A glutamate juts from the first helix of this site, beside the exposed edge of a β-strand and across from a second helix bearing methionines, an arginine and a phenylalanine. The target is the response regulatory domain of DpiA, a transcriptional regulatory protein from Escherichia coli O6:H1, and the binder is a nanobody. All structures and outcomes here come from prediction, not measurement, and real binding may differ.

Target: TLLIVEDETPLAEMHAEYIRHIPGFSQILLAGNLAQARMMIERFKPGLILLDNYLPDGRGINLLHELVQAHYPGDVVFTTAASDMETVSEAVRCGVFDYLIKPIAYERLGQTLTRFR

Starting nanobody: QVQLQESGGGLVQAGGSLRLSCAASGHTVSDLSVGWFRQAPGKEREFVGAISKVRGTTSYADSVKDRFTISRDNAKNTVYLEMNNLKPEDTAVYYCAADRYYILYATKPDMYDYWGQGTQVTVSS

A model of the two together, with the target as the first chain:
Amino acid sequence: TLLIVEDETPLAEMHAEYIRHIPGFSQILLAGNLAQARMMIERFKPGLILLDNYLPDGRGINLLHELVQAHYPGDVVFTTAASDMETVSEAVRCGVFDYLIKPIAYERLGQTLTRFR
Amino acid sequence: QVQLQESGGGLVQAGGSLRLSCAASGHTVSDLSVGWFRQAPGKEREFVGAISKVRGTTSYADSVKDRFTISRDNAKNTVYLEMNNLKPEDTAVYYCAADRYYILYATKPDMYDYWGQGTQVTVSS
């Protein structure tokens, strides 16, 4: 199960349409803010989370820290703007599976998700 | 609480058409992720298609793509499954399912909290 945490719904839908054709990605969910993401992680226990840093109710990096402190067994792919290299460094220290710089090229996204499974 | 009621099933000859309705109550249908599933005797429930909450983006199983169309009427709080060019292998009990969370794509029934009782569709050859 993949959870996309992204407040731009049309963008998330475009990503999901691409991703659903990659073997192993048959369950794709969307959280439009961090509060929804926390509830959906509890309910659906996604194995992979595609996490944007800038959400209406806070920063994705804070959710990443929460998951690390809780020893969440799922993996995170962190996405952020190119101007946010300090946050990228912080995400790498948290042990994310990968990070992607927006705008996300589908070839790059495909490489990351195929490596995950 | 969200309740779903399917209607519109029946007997139809191969090549025919039917439109199923899924009437929702207890929640605004445009704020639900809604999926259609079907189950033939002795088989597991099979994904047919879905319509996303809010934007109404539709998706379909390959076996029904181009023959089935899902739509939503917010004024009637109802989701429709229009089935065209029906085949005997489309014979099944059809279920609508819903969830309050945003499901972009999900083919497994366990992703949905709310289920209707089902409506029988029988396609004669």

Numbering runs sequentially along each chain. That glutamate, the target's E13, faces the binder's CDR2 and CDR3. CDR3 also pairs with the target strand at I28 and L30 and reaches R43 and F44 on the second helix. All mutations are in the binder, and each design is compared with its parent, the best so far.

What happens when R55Q in CDR2 is combined with A106L and D113G in CDR3? Predicted affinity falls sharply. In the parent, R55 and D113 form salt bridges with the target's E13 and R43, while A106 only grazes S26 and Q27. Removing those charges could explain the fall, but the variant cannot be placed confidently, and no single mutation can be blamed.

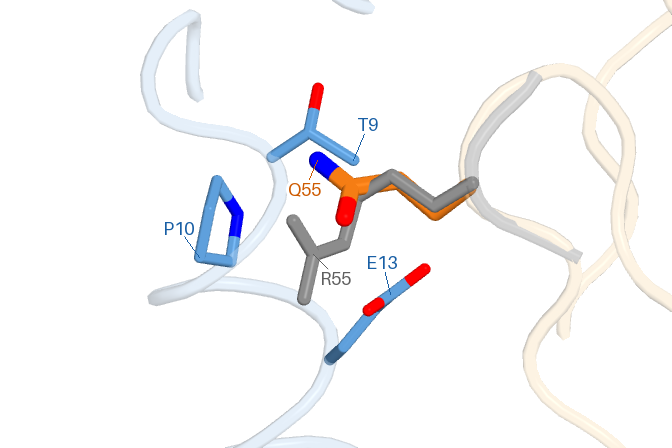
R55Q, laid onto the parent's pose near target T9, P10 and E13, with the old side chain gray, the new one orange and target residues blue. These views use one predicted model apiece and draw its polar contacts as dashes; the discussion ignores those that don't recur across predictions.

How do Y102W and L104K fare together in CDR3? They are predicted to be severely damaging. Tryptophan loses the tyrosine's hydrogen bond to target E13. L104 lay between helix and strand, against target A12, E13, A16, I28, L29 and L30; lysine gains a salt bridge to E13 but gives up most of that packing. A charge may suit this largely nonpolar groove poorly.

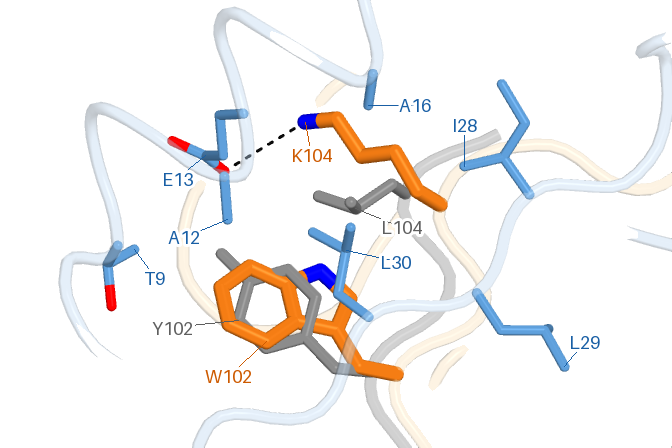
L104K and Y102W with target T9, E13, A16, I28 and L30.

And L104P alone? The calculation strongly disfavors it. Proline has no amide hydrogen to donate, and the backbone hydrogen bond with target I28 disappears. Its ring packs only against L30, so both strand pairing and groove filling probably suffer.

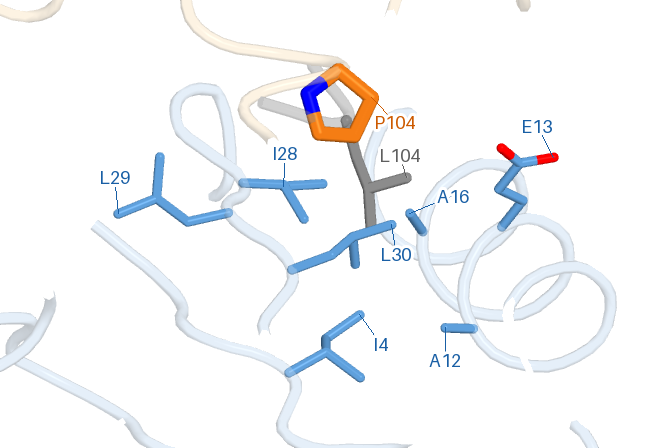
L104P with target A12, E13, A16, I28 and L30.

What does Y102W do by itself? It is predicted to be tolerated. The hydrogen bond to target E13 goes, but packing on T9 and L30 and the backbone bond with L30 remain. This points to L104K as the main liability in the earlier pair. The parent is unchanged.

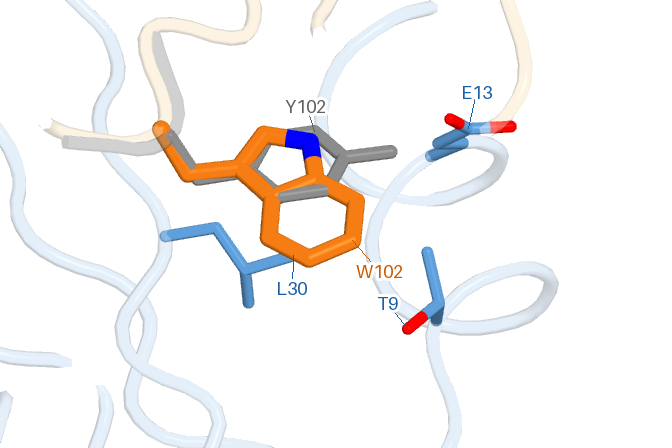
Y102W with target T9, E13 and L30.

What about a small acid there, Y102D? Predicted affinity hardly moves, and the parent stays. Aspartate gives up the contacts with target T9 and E13 but still touches L30 and keeps the backbone bond to it. This position seems to contribute mainly through its main chain.

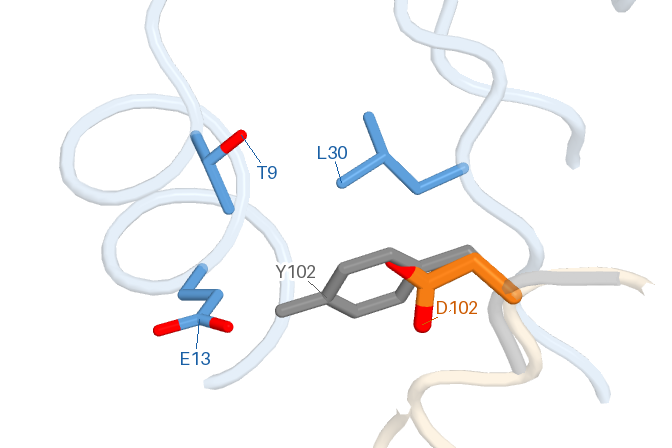
Y102D with target T9, E13 and L30.

What follows from D99S and R100L, early in CDR3? The predicted effect is positive, and this design becomes the parent. D99 loses its salt bridge with target R43, the binder's Y101 and M111 also lose contacts there, and neither new side chain touches the target steadily. The contacts do not explain the gain; a change in the loop's own shape is one possibility.

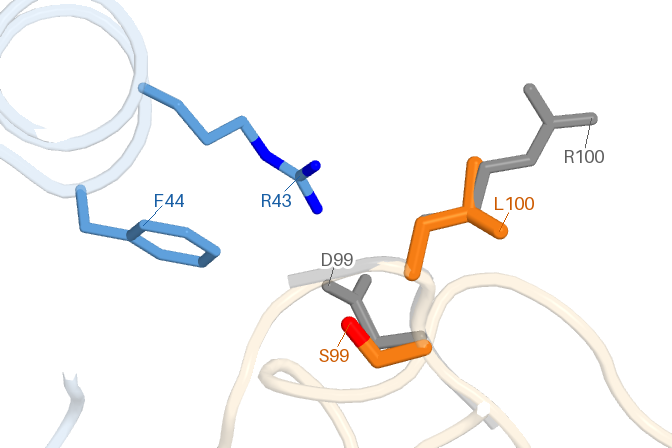
D99S and R100L with target R43 and F44.

How does the new parent take R55K, T57I and Y101R? The result is far inferior by the score, with no reliable arrangement of the complex. R55 and T57 had made polar contacts with target E13, and Y101 had rested on M40 and F44. An arginine on that greasy patch, near the target's positive R43, looks ill suited, though the three effects cannot be separated.

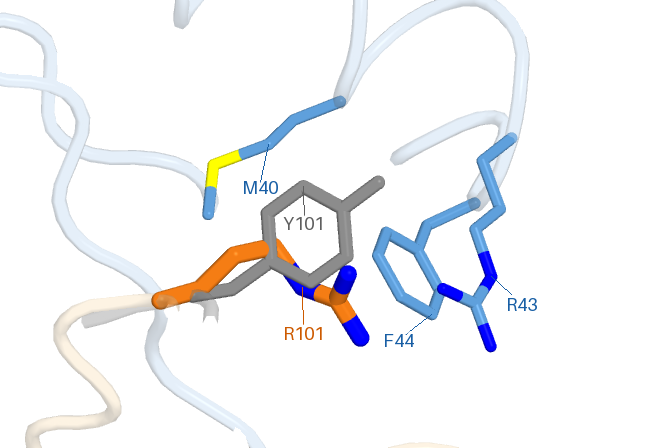
Y101R with target M40, R43 and F44.

What comes of pairing R55H with Y105Q in CDR3? Predicted affinity falls. Histidine still touches target T9 and E13 but loses P10 and the salt bridge. Glutamine keeps the tyrosine's backbone bond with target I28 and adds hydrogen bonds to R20 and the backbone of F25. These apparently fail to repay the lost charge pair, the lost ring, or both.

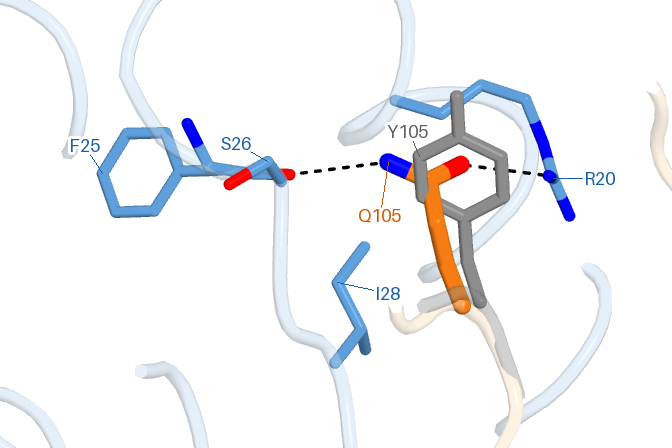
Y105Q with target R20, F25, S26 and I28.

Now consider T57L, I103L and L104F: what is their joint effect? They are predicted to be advantageous, and all three pass into the next parent. L57 packs against target E13 where threonine made a hydrogen bond, and L103 rests on L29 as isoleucine did. F104 keeps the backbone bond with I28 and reaches E17, while leaving A12 and L29. This design alone cannot say which mutation helps.

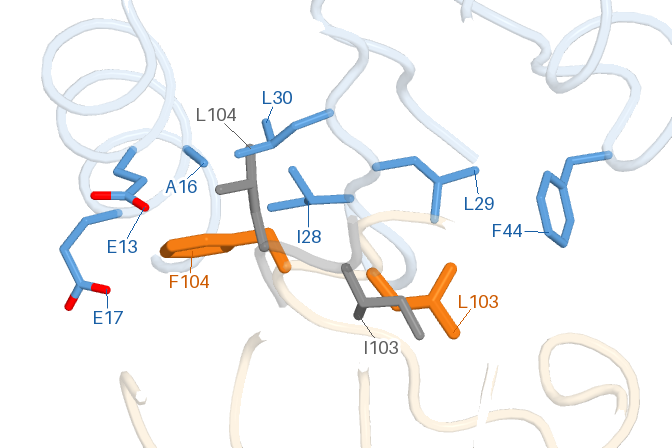
L104F and I103L with target E13, A16, E17, I28, L29 and L30.

What if F104L restores the leucine? The calculation shows no real preference, so the parent keeps F104. Leucine loses target E17 but still packs on E13, A16, I28 and L30. The preceding gain therefore probably came from T57L, I103L or both.

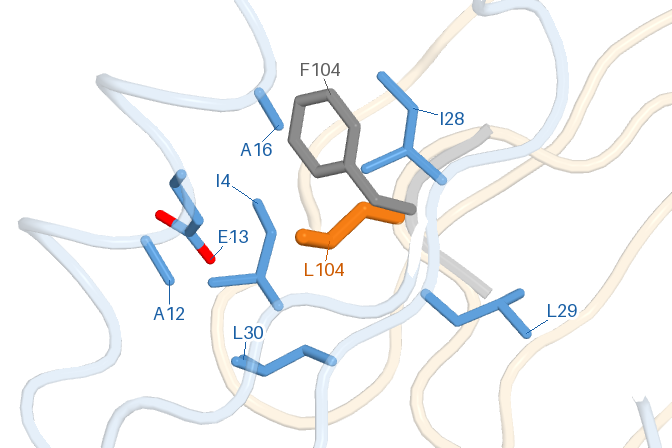
F104L with target E13, A16, I28 and L30.

How does F104I compare? It is superior by the score and is carried forward. Isoleucine packs on target E13, A16, I28 and L30 and keeps the backbone bond, just as leucine did, so contacts alone do not explain its advantage. Branching at the β-carbon favors an extended backbone, which may steady the pairing with the target strand.

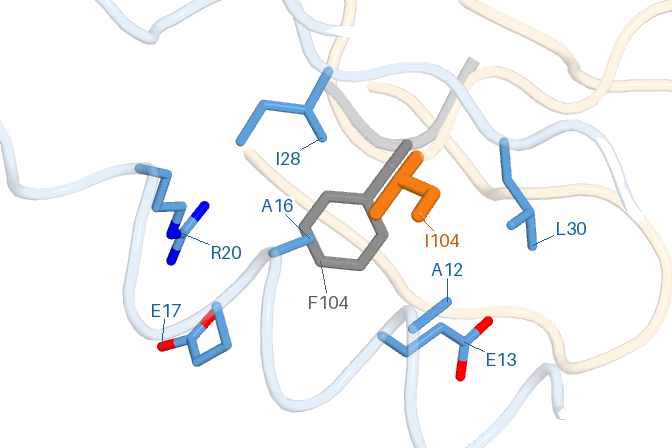
F104I with target E13, A16, E17, I28 and L30.

What is the effect of D113N, near the end of CDR3? The predicted effect is negative. Asparagine is about the size of aspartate but neutral, and the salt bridge with target R43 dwindles to a glancing contact. The charge itself seems to count, perhaps more so now that D99 is gone.

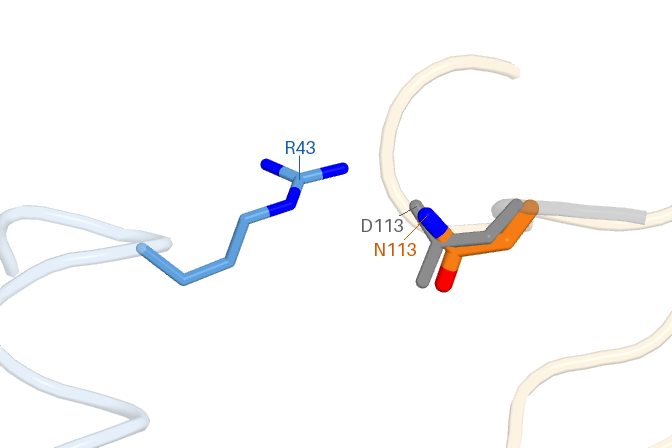
D113N with target R43.

Where do I104V and K108E, both in CDR3, leave the design? Predicted affinity is about level, and the parent is retained. Valine keeps the backbone bond with target I28 but packs only on A16. Glutamate scarcely reaches Q27, which lysine had packed against and bonded through the backbone. Unless the mutations offset each other, the groove accepts a smaller β-branched residue and K108 matters little.

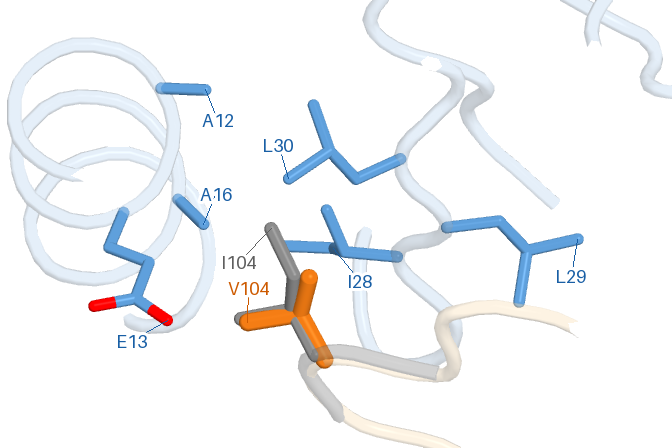
I104V with target E13, A16, I28 and L30.

What do Y101A and Y102M do together? They are strongly disfavored by the calculation. Alanine still touches target M40 and F44, but loses R43 and offers far less surface than a ring. Methionine drops T9 and E13 while keeping the backbone bond with L30. Since position 102 accepted very different residues earlier, Y101A is the likelier cause.

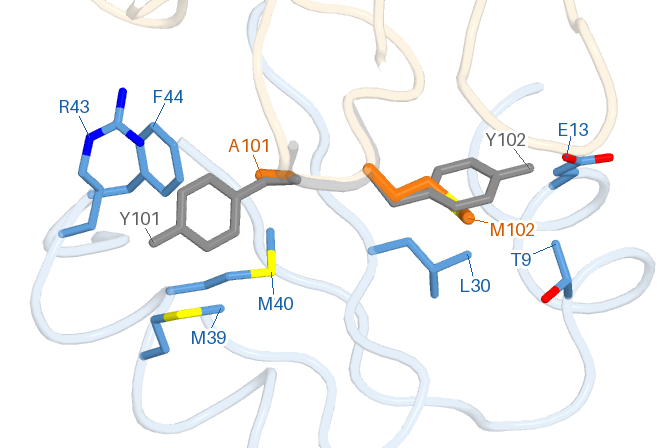
Y102M and Y101A with target T9, E13, L30, M40, R43 and F44.

How about Y101V with I104L and K108G? Predicted affinity drops steeply. Valine reaches only target F44, leucine occupies the groove and adds A12, and glycine all but leaves Q27. Nearby, the binder's L103 and Y105 lose contacts too. Earlier designs with leucine at 104 or a replacement at 108 suffered no such drop, so suspicion again falls on Y101V, without proof.

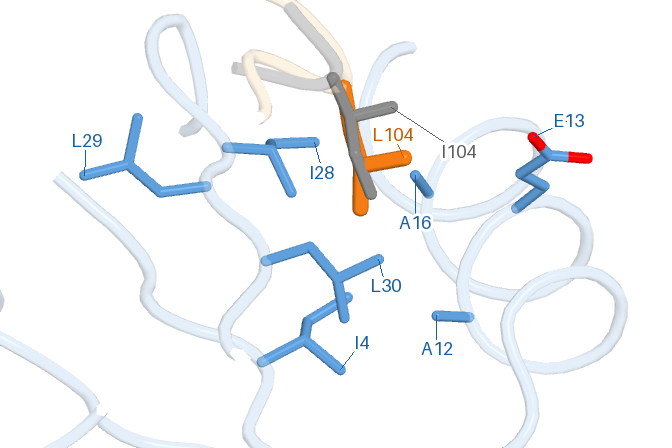
I104L with target A12, E13, A16, I28 and L30.

What does Y105S change? It is predicted to be damaging. In this parent, the tyrosine lies against target A16, R20 and I28, bonds to E17 and pairs its backbone with I28. Serine merely brushes S26, Q27 and I28, and even the backbone bond is lost. The large ring probably both covers the helix and holds this part of the loop in place.

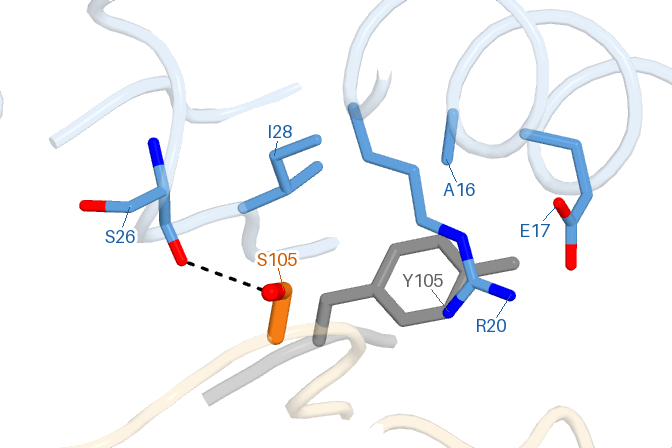
Y105S with target A16, E17, R20, S26 and I28.

And Y101M on its own? The predicted effect is strongly negative. Methionine is sizable and hydrophobic and still packs on target M40 and F44, yet it loses R43, and the binder's L103 parts from target L29. Hydrophobicity alone is evidently insufficient: a flat ring may be needed to lie against both the phenylalanine and the arginine.

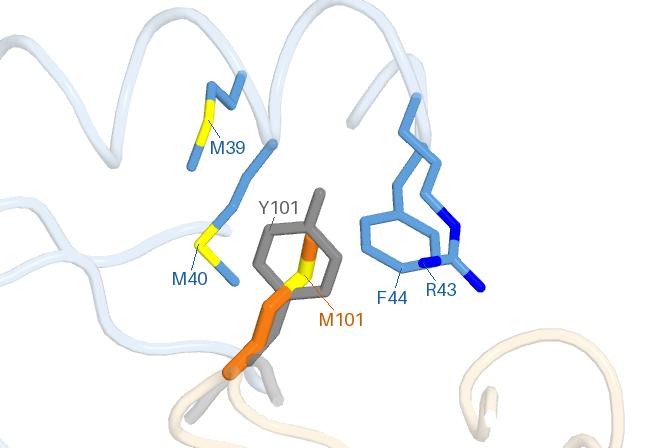
Y101M with target M40, R43 and F44.

The best design overall is the one produced by F104I. It differs from the start by T57L, D99S, R100L, I103L and L104I, is far superior to it by the score, and has a confidently predicted interface.

Final nanobody: QVQLQESGGGLVQAGGSLRLSCAASGHTVSDLSVGWFRQAPGKEREFVGAISKVRGLTSYADSVKDRFTISRDNAKNTVYLEMNNLKPEDTAVYYCAASLYYLIYATKPDMYDYWGQGTQVTVSS

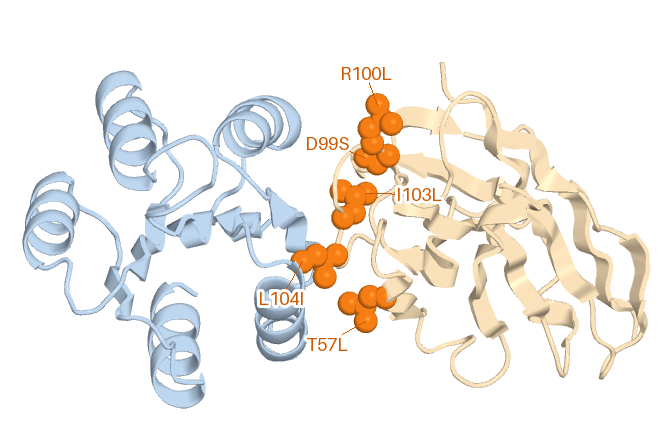
The final complex, with the target pale blue, the binder pale orange and side chains that differ from the start as orange spheres.

For this target, the predictions favor a CDR3 that pairs with the exposed strand at I28 and L30, with side chains reaching the helices on either side. Binder position 104 needs a nonpolar residue for the groove by target A16, with isoleucine preferred; avoid proline and probably lysine. Tyrosine is favored at 101, against target M40, R43 and F44, where every design replacing it fared much worse, and at 105, against A16, E17 and R20, where serine falls short.

The predictions also favor aspartate at binder position 113, opposite target R43. Arginine at 55, opposite E13, looks worth keeping, although it was only changed alongside other residues. S99 with L100, and L57 with L103, are favored as pairs, with no individual credit established. Position 102, and probably 108, leaves more freedom. Extra polar contacts are no reason to give up packing: designs that gained them at 104 or 105 while shedding the hydrophobic or aromatic side chain were disfavored.